The target is a single-stranded DNA-binding protein from Ignavibacteriota: MSRTLNKVMLIGNVGKEPELKETPGGVPVTSFRMATSESWKDKDGYLKEHTDWHTVVAWRGLAKVIDKLVTKGTRIYIEGRLQTRNYEDSDGNRRQVVEILADNMLILDDRKNGKSRDDDEEDYDYDFNSDFSSKSKEIDDDFDSRFND

The starting design is a 94-residue minibinder: MSKEERKEKFLDFYEWLLEFIERDYGSPEGYAGNFIKELKELIEEVRDDLEDPEDAFYYLLYRFHKDYEDDPEAQQLYKDASRVFEKFLDKLNQ

The site has two main parts. One is a surface of strands and loops, where the target's P24, V27, V29, V57, W59 and Y87 offer packing and its R60, R85 and E99 supply charges. Binder helix 3 covers much of this surface. The other is a helical stretch near the target's C-terminus, which presents I139, F143 and F147, flanked by aspartates, to binder helices 1 and 4. All structures and binding outcomes here are computed, not measured. Mutations always refer to the binder, and each mutant is made from the current lead, initially the starting design.

Problem. What is the likely effect of K66R?

Solution. Likely a large loss in binding. The binder's K66 has no steady contact with the target, yet with arginine there the complex cannot be modelled reliably. Lost contacts do not explain this. One possibility is that arginine is poorly tolerated beside the binder's R63, which already lies close to the target's R85.

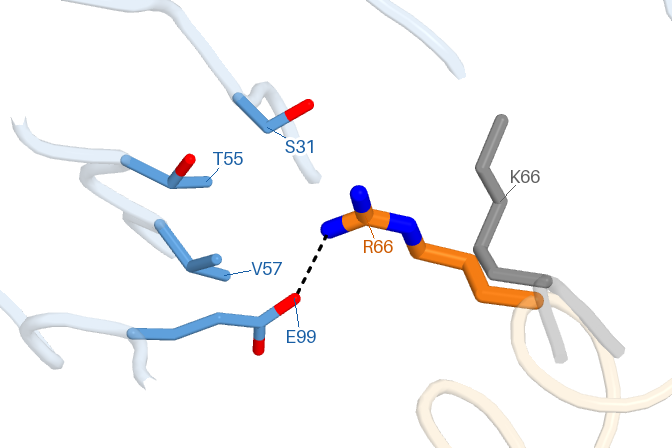
K66R, with the old side chain in gray, the new one in orange, and target S31, T55, V57 and E99 in blue. Throughout, dashed lines are the polar contacts of just the one model drawn; the text goes by what most predictions agree on, which may be fewer bonds.

Problem. Is R63N an improvement over the current lead?

Solution. Yes, a predicted improvement, and it becomes the current lead. On helix 3, the binder's R63 presses against target R85, putting two positive charges together. Asparagine keeps the packing and forms a hydrogen bond to R85, plausibly turning repulsion into attraction. The binder's K66 also gains a salt bridge with target E99, although it now lies near target R85.

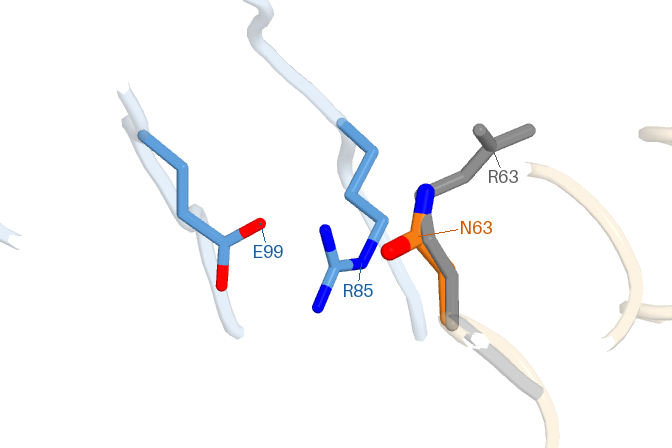
R63N with target R85 and E99.

Problem. Would F20G/Y58W/E86L strengthen the binder's grip?

Solution. Yes, the modelled grip is stronger, and all three mutations carry forward. The binder's Y58 lies against target V27 and W59, whereas the larger tryptophan covers target T23, P24, G25 and V27. Binder position 86 shifts from target G25 to P24, and glycine at 20 gives up packing against target E138, I139 and D142. Better coverage around target P24 may outweigh that loss, but no single mutation can take the credit.

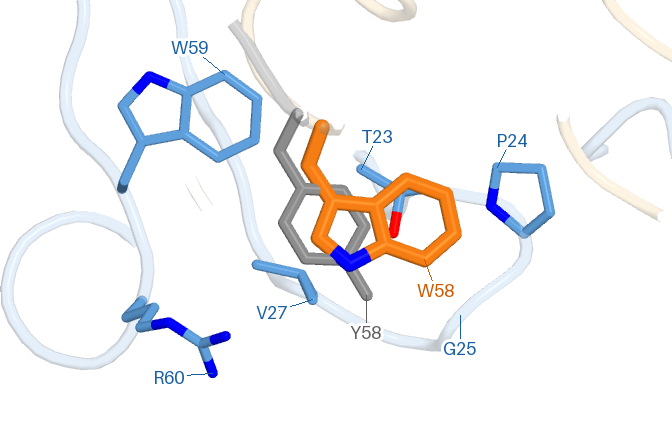
Y58W with target T23, P24, G25, V27 and W59.

Problem. How does K66R/L86V affect the thermodynamic favourability of binding?

Solution. It is predicted to go up, making this mutant the current lead. Like the lysine before it, the binder's R66 pairs with target E99 and sits near target R85. Valine at 86 only grazes target P24 and G25. Elsewhere, binder E54, W58 and Y59 pick up contacts with target R60, W59 and L101, respectively. K66R fares badly in the starting design, so context matters: removing the binder's R63 may have made it acceptable, though its share of this gain is unknown.

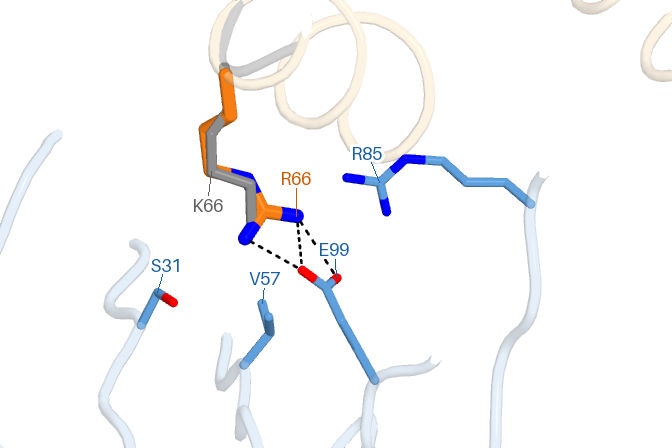
K66R with target S31, V57, R85 and E99.

Problem. What is the net effect of W16Y/N34V/S82R?

Solution. A large predicted loss, with no dependable model of the complex. In the current lead, W16 nestles among target I139, D142, F143, R146 and F147 and hydrogen-bonds to D142. Binder N34 touches target Y87, and binder S82 touches target P24. Tyrosine may not fill the tryptophan's place, and arginine may crowd the proline, but these effects cannot be separated.

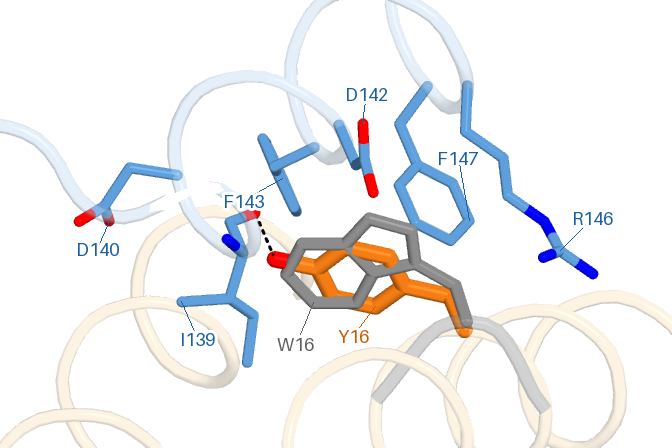
W16Y with target I139, D142, F143, R146 and F147.

Problem. True or false: Y62L/N63W/R83K and the current lead bind about equally.

Solution. False; the mutant is expected to bind far worse, and its placement is uncertain. It alters three contacts at once: binder Y62 against target V29, V57 and W59, binder N63's hydrogen bond to target R85, and binder R83's salt bridge with target D140. Lysine preserves the charge, so the lost ring at 62 and the added bulk at 63 are likelier causes.

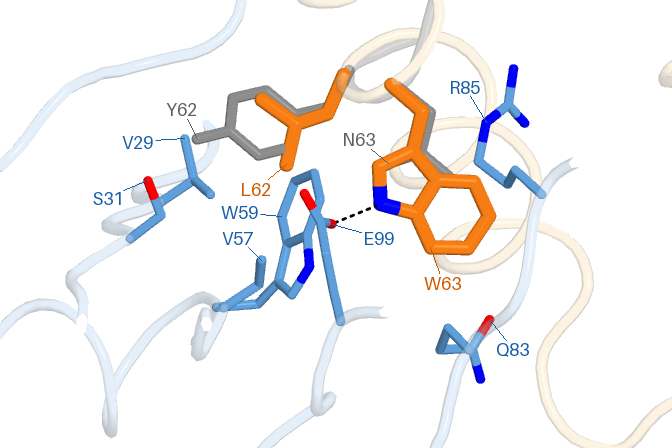
Y62L/N63W with target V29, V57, W59, R85 and E99.

Problem. What is the likely effect of D67N/D80Q?

Solution. Likely a large loss in binding. The binder's D67 forms a salt bridge with target R85, which asparagine reduces to a hydrogen bond. Glutamine at 80 still touches target I139 but loses the aspartate's hydrogen bond to target S136. Binder K37 and Y62 also let go of target N86 and V57, suggesting a wider loosening.

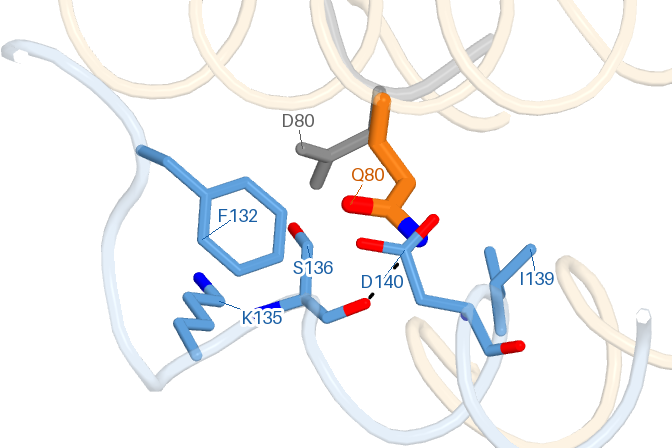
D80Q with target K135, S136, I139 and D140.

Problem. Is W58Y/R66D/A81L an improvement over the current lead?

Solution. No, it is a large step backward in predicted binding. Tyrosine at 58 keeps target T23 and V27 but loses G25 and W59. Aspartate at 66 reverses the charge pairing, attracting target R85 while facing the like charge of target E99. Binder position 81 makes no steady contact either way. Reduced packing, the charge reversal or both could be responsible.

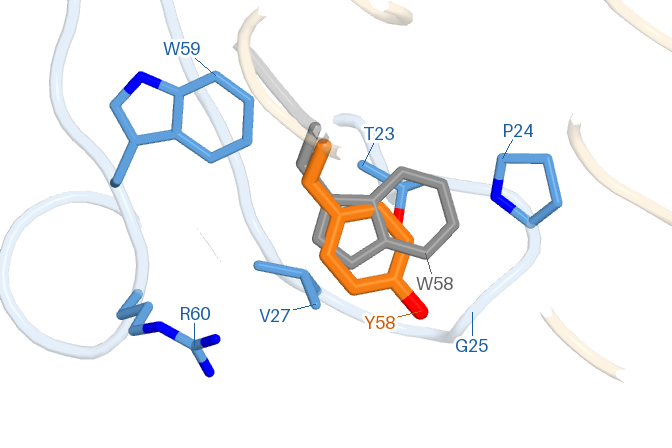
W58Y with target T23, G25, V27 and W59.

Problem. Would D24A strengthen the binder's grip?

Solution. No, computed binding stays roughly where it is, and the current lead is kept. The binder's D24, on helix 1, lies near the like-charged target E138. Alanine removes that pairing and just brushes target K135. The repulsion probably costs little, perhaps because water screens it.

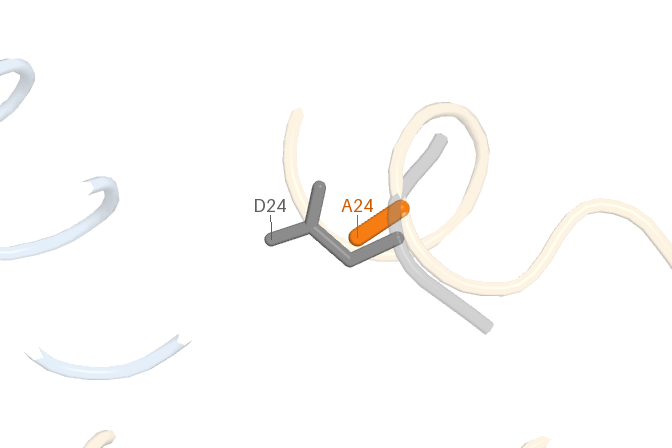
D24A, with no target residue near enough to be drawn.

Problem. How does D67N/R83Q affect the favourability of binding?

Solution. It is predicted to fall sharply. Two salt bridges disappear: binder D67 with target R85, and binder R83 with target D140. The glutamine rests against target F132 instead, and binder N63 loses its hydrogen bond to target R85. Both mutants containing D67N fare badly and shed contacts with target N86 and V57, which suggests that the charge at 67 matters.

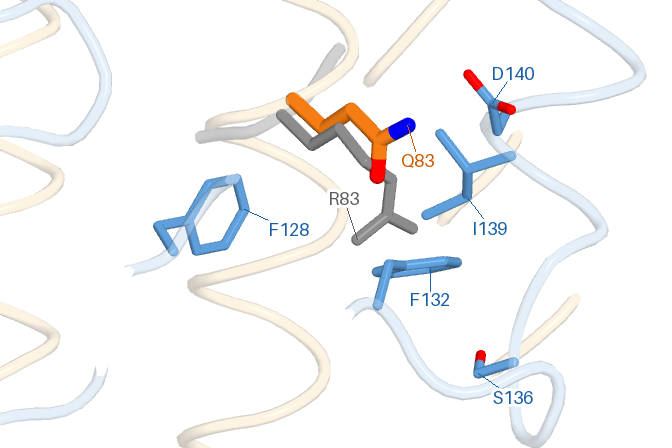
R83Q with target F128, F132, S136 and D140.

Problem. What is the net effect of W58M/F88I?

Solution. A large net loss in modelled binding. Methionine at 58 reaches only target V27, giving up T23, G25 and W59. Isoleucine at 88 keeps target F143 and adds F147. The contacts therefore point toward position 58, where a flexible chain seems a poor substitute for a broad, flat ring.

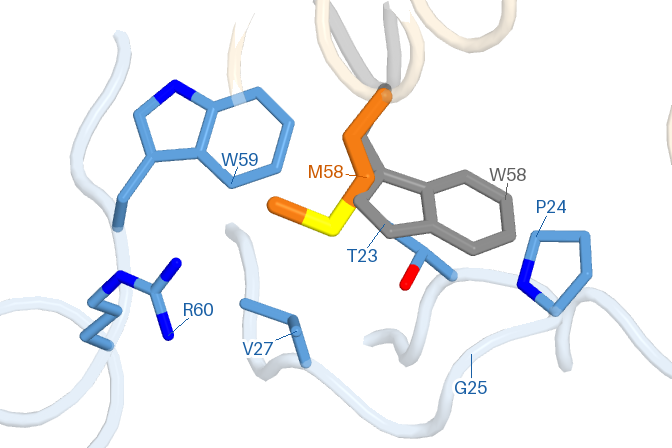
W58M with target T23, G25, V27 and W59.

Problem. True or false: E54R/Y78W/V86A and the current lead bind about equally.

Solution. False; predicted binding is much worse. Arginine at 54 replaces a salt bridge to target R60 with a like-charge pairing. Tryptophan at 78 lies against target Y126 instead of P24, and alanine at 86 loses the light touch on target P24 and G25. Both the repulsion and the retreat from this loop plausibly contribute.

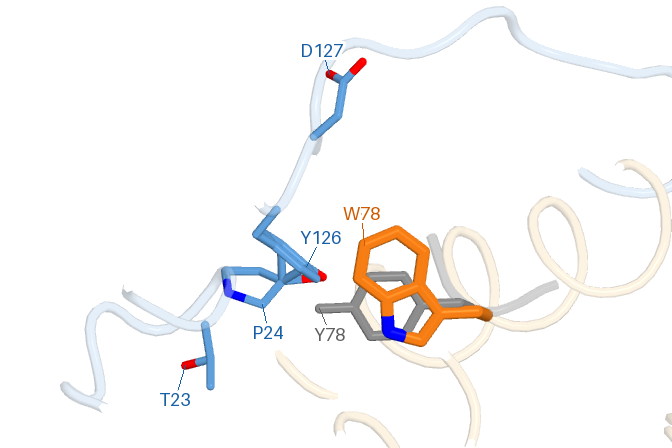
Y78W with target T23, P24, Y126 and D127.

Problem. What is the likely effect of D55N/K79R/R83S?

Solution. Likely no real change, so the current lead stays. Asparagine at 55 trades a salt bridge with target R60 for a hydrogen bond, and serine at 83 hardly reaches target D140. Meanwhile, binder R79 settles against target D131, and binder V84 against target D140. Either the lost salt bridges matter little or the new packing compensates.

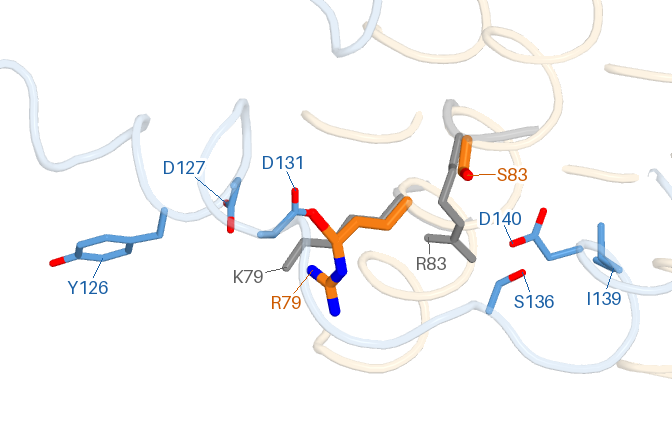
K79R/R83S with target Y126, D127, D131 and D140.

Problem. Is N63R/L89K an improvement over the current lead?

Solution. No, it is predicted to be a long step backward. Arginine at 63 loses the hydrogen bond to target R85 and restores the like-charge pairing, again with binder R66 nearby. This fits the earlier gain from R63N alone. Binder position 89 has no steady target contact, although replacing its leucine with lysine could disturb the binder's own packing.

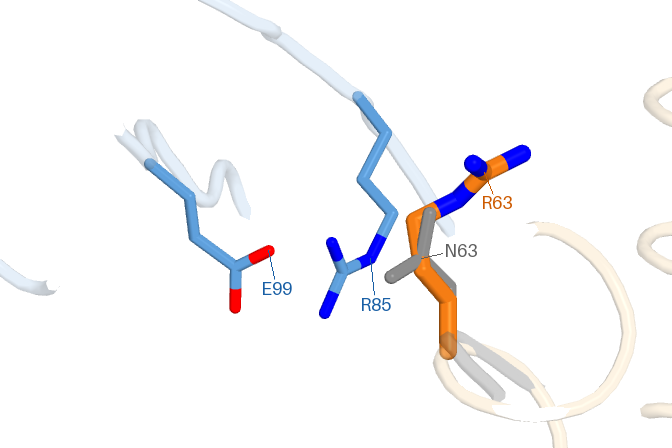
N63R with target R85 and E99.

Problem. Would Y62V/R66N/Y68N strengthen the binder's grip?

Solution. No, the grip is expected to weaken greatly, and no reliable bound arrangement emerges. In the current lead, Y62 covers target V29, V57 and W59, and R66 pairs with target E99. Binder Y68 lies against target Y87 and D89 and hydrogen-bonds to the backbone of target E88. Shortening all three probably strips helix 3 of too much support.

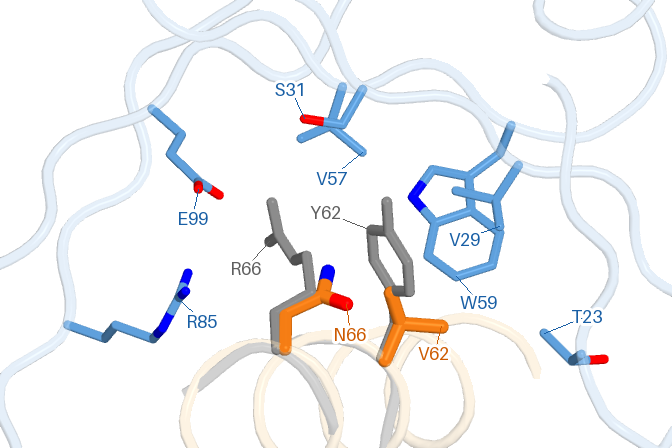
Y62V/R66N laid onto the current lead's pose, with target V29, V57, W59, R85 and E99.

Problem. How does Y68M/S82F affect the favourability of binding?

Solution. It drops steeply in the prediction, leaving the binder's position unresolved. Methionine lacks the ring and hydroxyl that the binder's Y68 offers to target Y87, E88 and D89. Phenylalanine at 82 may be too large for the space beside target P24, as arginine may be. Neither explanation is tested alone.

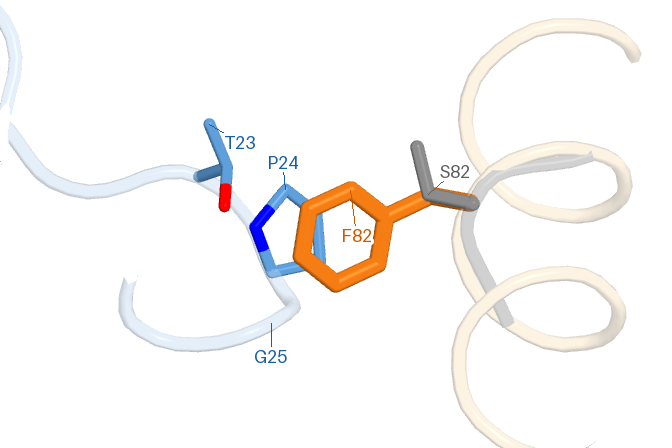
S82F laid onto the current lead's pose, with target T23, P24 and G25.

Problem. What is the net effect of W58Y/K79R?

Solution. A large computed loss. Tyrosine at 58 retains target T23, V27 and W59 but misses G25, while binder position 79 only skims the target with either side chain. Because K79R also appears in a mutant on par with the current lead, W58Y is the likelier cause, though the contact change is modest for so large an effect.

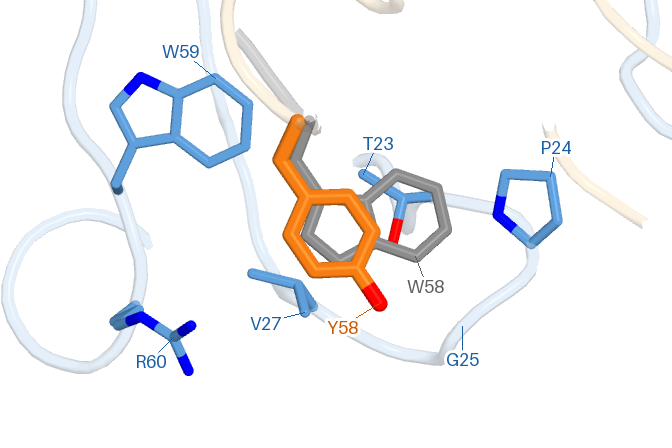
W58Y with target T23, P24, G25, V27 and W59.

Problem. True or false: R23E/D67L/F88L and the current lead bind about equally.

Solution. False; the mutant is predicted to bind far worse and cannot be placed with confidence. Glutamate at 23 would face target D142 with a like charge where arginine forms a salt bridge. Leucine at 67 cannot pair with target R85, and leucine at 88 removes an aromatic partner of target F143. Any of these could contribute.

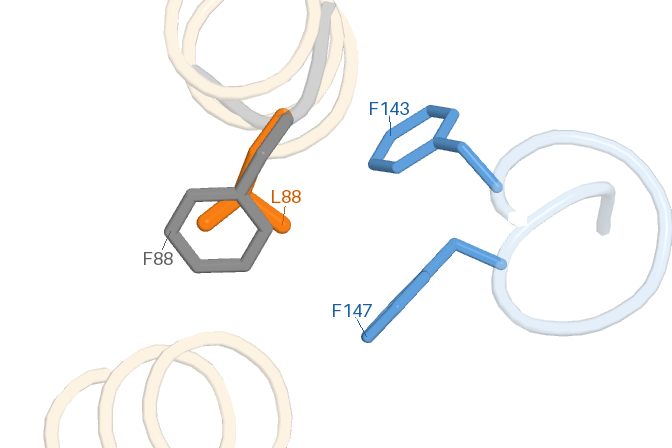
F88L laid onto the current lead's pose, with target F143 and F147.

The best design overall is the lead reached with K66R/L86V, which differs from the start by F20G/Y58W/R63N/K66R/E86V. It is predicted to bind far better than the starting design, and its interface is modelled with confidence.

Its sequence is: MSKEERKEKFLDFYEWLLEGIERDYGSPEGYAGNFIKELKELIEEVRDDLEDPEDAFWYLLYNFHRDYEDDPEAQQLYKDASRVFVKFLDKLNQ

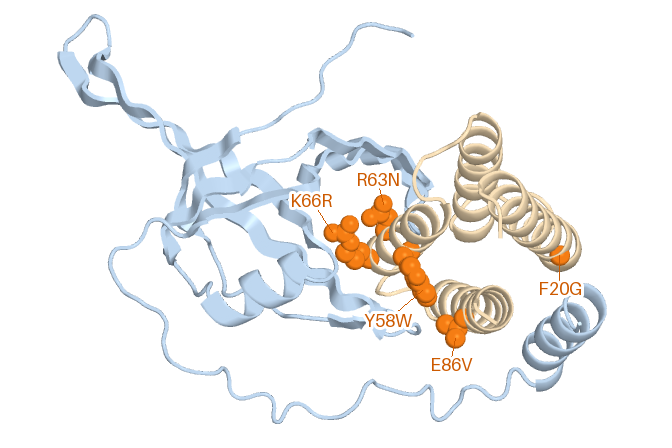
The whole final complex, with the target in pale blue, the binder in pale orange, and side chains that differ from the start as orange spheres.

Against this target, the predictions favor broad aromatic side chains on binder helix 3. Tryptophan at 58 spans target T23, G25, V27 and W59, and every mutant that replaces it fares much worse. Tyrosines at 62 and 68 cover the target's V29/V57/W59 patch and Y87. Beside target P24, the favored arrangement is tyrosine at 78, a small residue at 82 and valine at 86.

Around target R85, the predictions favor a neutral hydrogen-bonding residue at 63 and a negative charge at 67. A positive residue at 66 can pair with target E99, with arginine accepted when 63 is asparagine. The preference at 63 has the cleanest support, since most of the others are inferred from combined mutations.

On the target's helix, the favored design keeps binder F13, W16, V84 and F88 against the hydrophobic face formed by target I139, F143 and F147, with binder R23 and D80 meeting target D142 and S136. Binder positions 24, 55, 79 and 83 appear more forgiving. The predictions argue against shrinking the interface aromatics, adding bulk at 63 or 82, neutralizing 67, or placing positive charge at 54 or 63, opposite the target's arginines.